Q: The target is mycothiol acetyltransferase from Micrococcales, or possibly one domain of it: MVRITEVLTADEAVLTALNRLLPQLSSTAKPLRIGDLNEIVAADTTLFLAHVDEAAVGTLSLIFYRTPSGLRSRIEDVVVDEAARGHGVGRALTRAAVAAARTRGARSIDLTSRPSRVAANELYKSEGFQLRESASYRLTL

The starting design is a 63-residue minibinder: RRRVVIRIIDDDDDDDDDDDEIEIEVVVDEEQVERAGQAALELLLDARRNGEKLTVTLEVRDR

Where do they meet?

A: The binder's second strand pairs with the target strand running from V2 to E6, while its helix lies against the target helix carrying R95, A99, R102 and T103. All structures and binding effects here are computed, not measured. Each round edits the template, meaning the best binder so far.

Q: Would R7A, E25L and R35M together change how the binder binds?

A: Yes, it is predicted to bind far more weakly, with no reliable pose. In the template, binder R7 grazes target M1, E25 pairs with target I4 and touches T5, and R35 rests on target R102, T103 and G105. The loss can't be assigned to one edit.

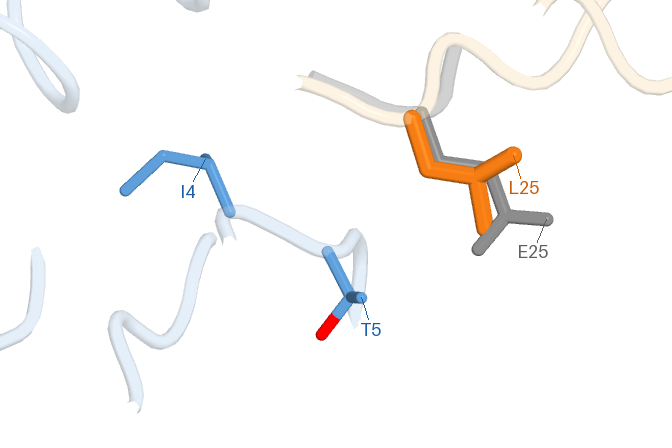
E25L beside target I4 and T5, with the old side chain gray, the new one orange and target residues blue. Throughout, dashed lines are the polar contacts of just the one model drawn; some don't hold up in repeat predictions, and the text doesn't count them.

Q: Does D11L give better affinity than the template has?

A: No, predicted affinity is about equal. Neither side chain at this loop position keeps a steady target contact. Binder D18 gains a backbone hydrogen bond with target M1, but the template stays.

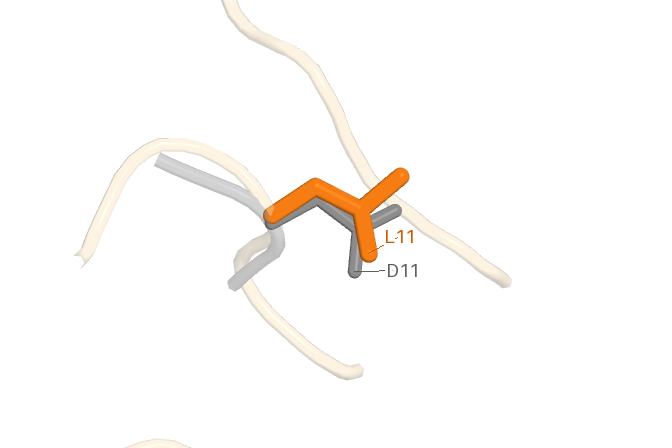
D11L, with no target residue near enough to draw.

Q: Can I make I8L without losing binding?

A: Yes, predicted binding improves, and I8L joins the template. Both side chains, on the binder's first strand, only brush target R95, so the contacts don't explain the gain.

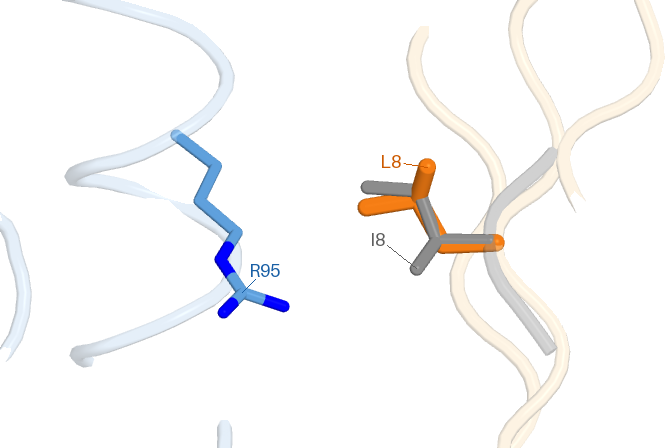
I8L near target R95.

Q: Quick question: does R35E make it bind better?

A: No, it is predicted to bind far worse, and no convincing pose emerges. R35, on the binder's helix, lies against target T103 and G105 and hydrogen-bonds to the T103 backbone. Arginine can donate to the exposed carbonyls at a helix end, whereas glutamate cannot and is probably repelled.

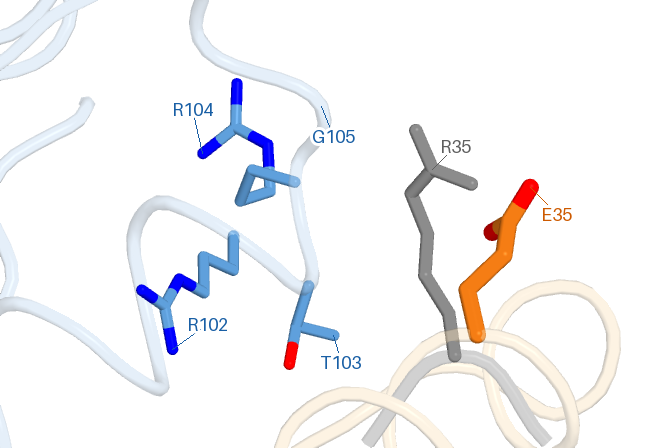
R35E beside target R102, T103, R104 and G105.

Q: Is R3L with E21V and E42Q an improvement or a regression?

A: A predicted improvement, and all three carry forward. Binder R3 sits near target R3, a repulsive pairing that leucine removes. V21 keeps the contact with target M1 and the backbone pairing with V2, and Q42 still rests on target R102. Binder V27 gains a backbone hydrogen bond to target E6. Charge relief may help, as may valine's preference for strands, but neither is isolated.

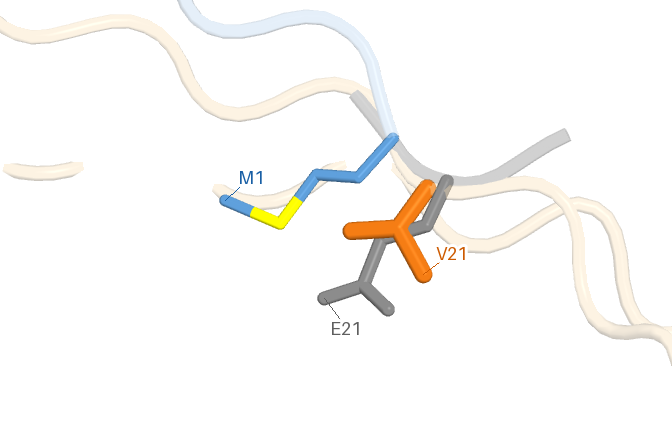
E21V beside target M1.

Q: Would L8I, R35E and A39P alter binding?

A: Yes, modelled binding is much weaker, with no dependable pose. The template's L8 rests on target R95, its R35 on the target helix end, and its A39 on target A99 and R102. R35E is already damaging alone, so the added cost of undoing I8L or putting proline in the helix is unknown.

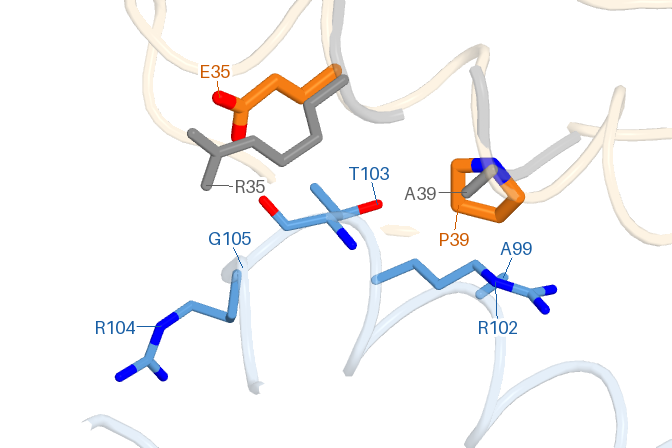
R35E and A39P laid onto the template's pose, near target A99, R102, T103, R104 and G105.

Q: Does A39L give better affinity?

A: No, predicted affinity is far poorer, and the pose becomes uncertain. Binder A39 fits against target A99 and R102 where the helices meet. There is probably too little room for leucine.

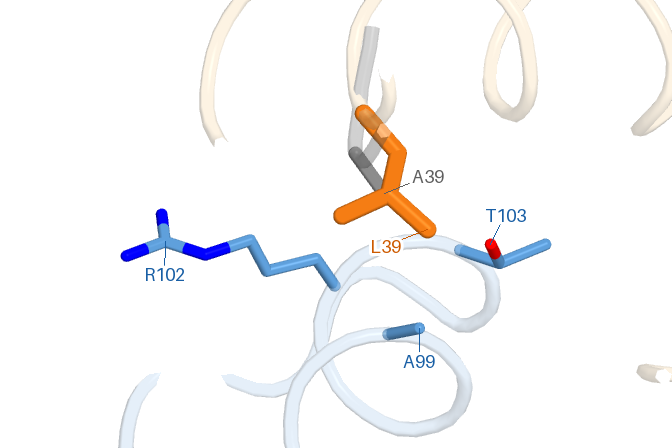
A39L facing target A99, R102 and T103.

Q: Can I use E23K without worrying about binding?

A: No, binding is expected to drop sharply, with no clear pose. Binder E23 pairs through its backbone with target V2 and I4, and forms a salt bridge with target R3. Lysine presumably turns that attraction into repulsion.

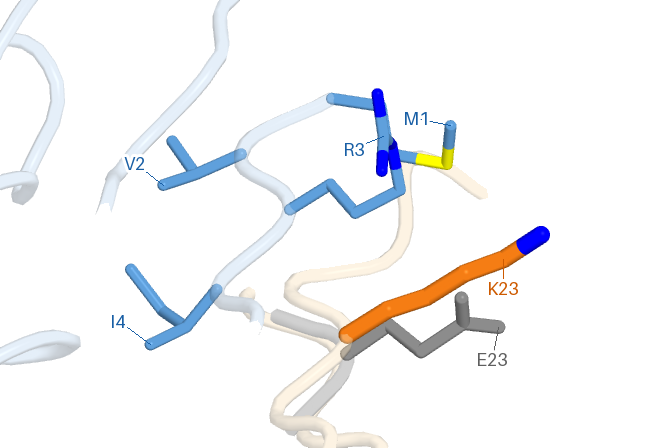
E23K alongside target M1, V2, R3 and I4.

Q: Do V21I, E23D and Q42Y make it bind better?

A: No, it is predicted to bind worse. Binder I21 keeps valine's contacts, and Y42 still lies on target R102. D23 retains the strand pairing and touches target M1 and R3, but loses the salt bridge, perhaps because aspartate is shorter. Binder D46 also loses its bridge to target R102. Either loss could contribute.

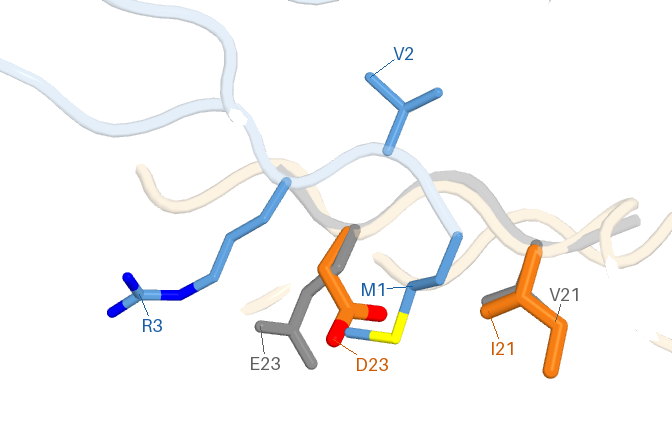
E23D and V21I beside target M1, V2 and R3.

Q: Is E25H an improvement or a regression?

A: Neither; it is predicted to perform on par, so the template stays. Histidine keeps the backbone pairing with target I4 and the contact with T5, but gives up a salt bridge to target R3. That bridge appears dispensable.

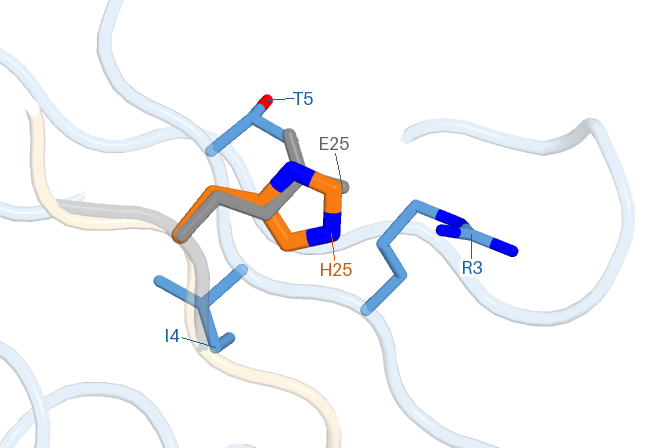
E25H beside target R3, I4 and T5.

Q: Would I22L, E23K and V28A leave it binding any differently?

A: Yes, far more weakly in the prediction. Binder L22 adds target V2 and R95 to its A92 contact, while A28 nearly loses touch with target T103. K23 keeps the backbone pairing, but neither it nor binder E25 bridges to target R3. Binder V21 and I24 also lose their side-chain contacts with target M1 and I4, respectively. E23K is a likely contributor, given its effect alone.

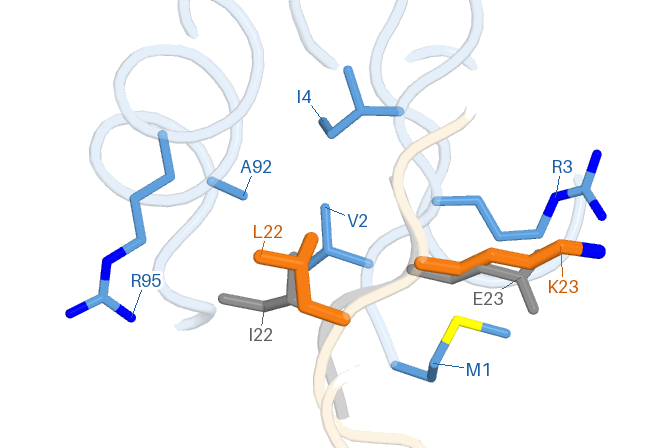
E23K and I22L among target M1, V2, R3, I4, A92 and R95.

Q: Does R63D give better affinity?

A: No, computed affinity is poorer. The binder's terminal arginine lies against target L8, whereas aspartate finds no steady partner, perhaps for lack of reach. Binder A36 also loses contact with target T103, though D18 gains a backbone hydrogen bond with target M1.

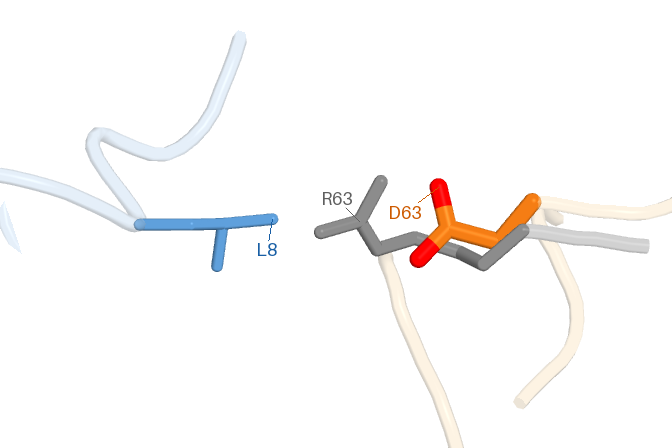
R63D near target L8.

Q: Can I combine E23V, A36P and Q42R without losing binding?

A: No, predicted binding falls steeply, leaving no trustworthy pose. Valine cannot keep binder E23's bridge to target R3. Proline may distort the helix where binder A36 meets target T103, and R42 would put a positive charge beside target R102. Any of these could be responsible.

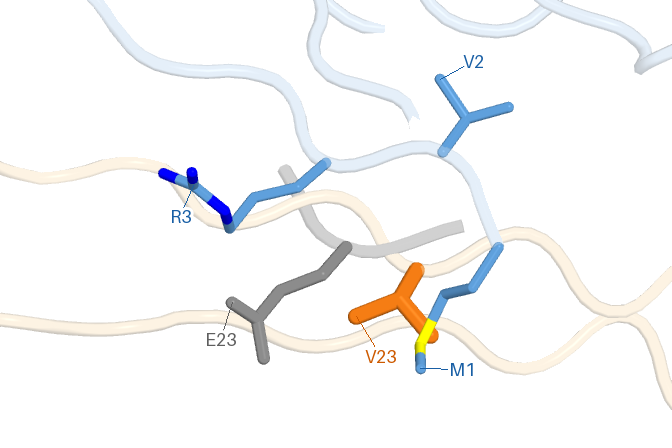
E23V beside target M1, V2 and R3.

Q: Do I22E, A47L and N50H make it bind better?

A: No, it is predicted to bind much worse, without a settled pose. In the template, binder I22 rests on target A92, A47 grazes target R95, and N50 hydrogen-bonds to the backbone of target S126. A charge at the nonpolar A92 contact may be costly, but the edits aren't separated.

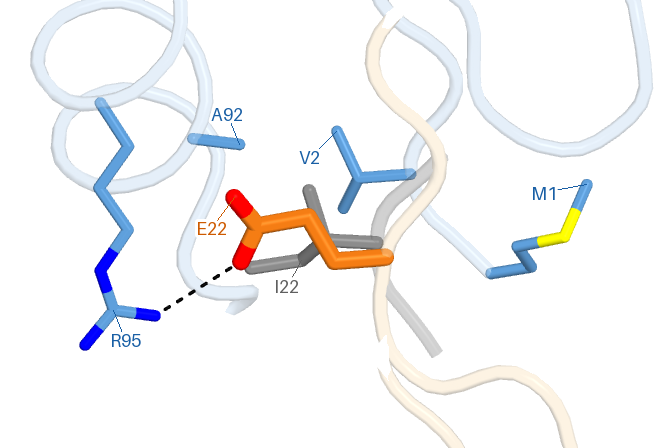
I22E near target M1, V2, A92 and R95.

Q: Is V21N with Q32D and E52R an improvement or a regression?

A: A large predicted regression, with no reliable pose. Binder V21 lies on target M1, Q32 skims target T103 and R104, and the loop residue E52 forms a salt bridge with target R95. Reversing that charge could hurt, as could asparagine's poor fit in strands; their shares are unknown.

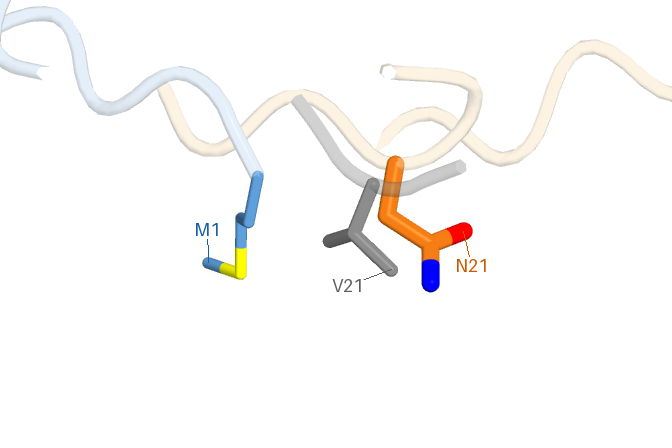
V21N beside target M1.

Q: Would V26L change how it binds?

A: Yes, it is predicted to bind more strongly, and V26L enters the template. Valine, on the binder's second strand, touches target A100, while leucine also reaches target F48 and A99. The longer side chain seems to fill this hydrophobic pocket better.

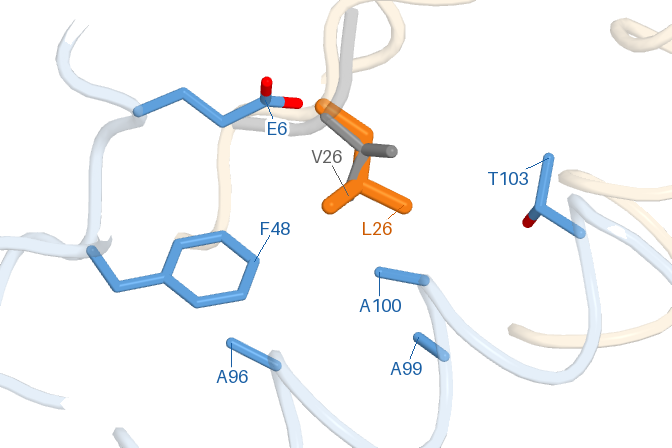
V26L among target E6, F48, A96, A99, A100 and T103.

Q: Does Q32W give better affinity?

A: No, predicted affinity is far poorer. On the binder's helix, tryptophan lies against target T103 and R104, which glutamine only skims, and binder L43 gains contact with target A99. However, binder L8, I22 and L26 lose target R95, A92 and A100, respectively. The bulky ring may shift the binder off its better contacts.

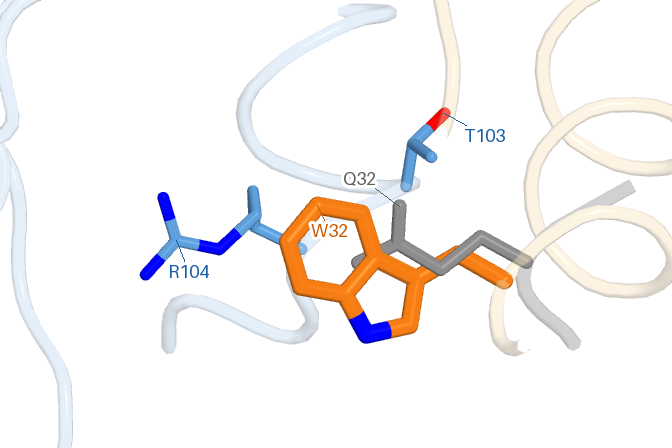
Q32W beside target T103 and R104.

Q: Can I make V27T without losing binding?

A: Yes, predicted binding holds steady, though the template keeps valine. The similarly shaped threonine preserves the backbone hydrogen bond to target E6 and the contact with target L8. Losing the side-chain contact with E6 seems to cost little.

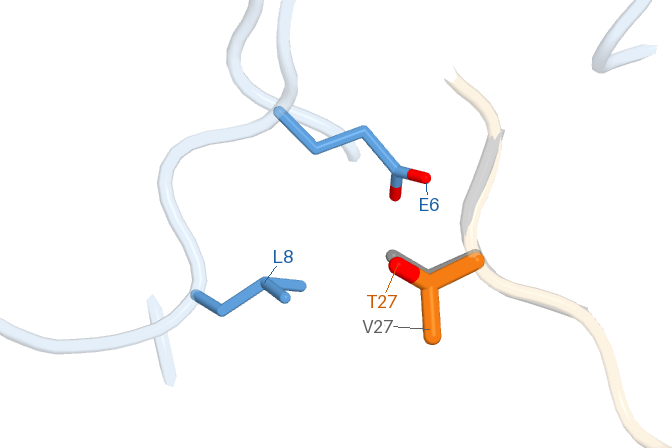
V27T beside target E6 and L8.

Q: Do I24V, L26I and Q42L make it bind better?

A: No, it is predicted to bind far worse. Binder V24 keeps target I4 and A96 but no longer reaches R95. Binder I26 keeps target F48 and A100 but loses A99, and L42 still rests on target R102. Looser hydrophobic packing is a plausible cause, though no edit is isolated.

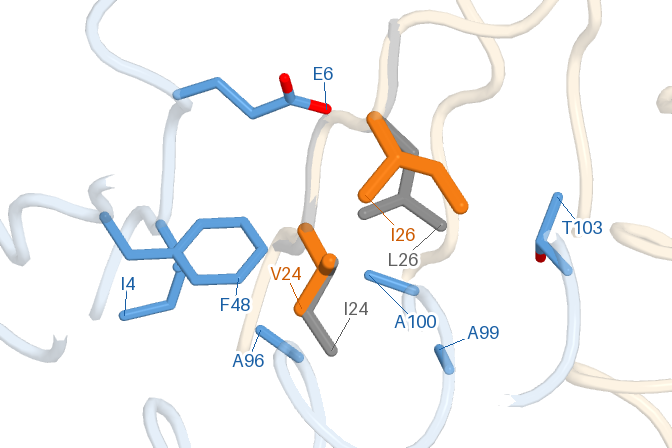
L26I and I24V among target I4, E6, F48, A96, A99, A100 and T103.

Q: Which design is best overall?

A: The template carrying R3L, I8L, E21V, V26L and E42Q, which has a confidently modelled interface and is predicted to bind far better than the start: RRLVVIRLIDDDDDDDDDDDVIEIELVVDEEQVERAGQAALQLLLDARRNGEKLTVTLEVRDR

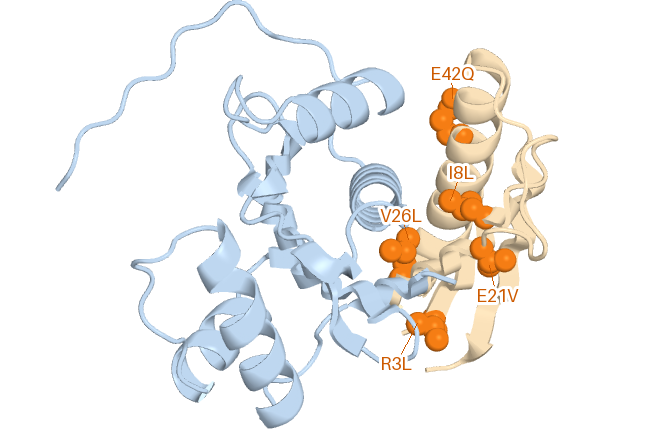
The final complex, with the target pale blue, the binder pale orange and side chains that differ from the start as orange spheres.

Q: So what does this target want from a binder?

A: The predictions favor a strand whose backbone pairs with target V2, I4 and E6, backed by well-fitted hydrophobic side chains. The best design places I22 on target A92, I24 on target I4, R95 and A96, and V28 on target T103. Single edits support leucine at binder position 26, reaching target F48, A99 and A100, and at position 8, near target R95. Glutamate is favored at binder position 23, facing target R3, although that salt bridge is not present in every model, including the final one.

On the binder's helix, the predictions favor small A39 against target A99 and R102, and R35 at the target's helix end. Binder D46 and E52 pair with target R102 and R95, though neither is tested alone. Binder positions 11, 25 and 27 tolerate the single edits tried. The changes to avoid are lysine at 23, acids at 35 or 63, and extra bulk at 32 or 39, even when it adds local contact.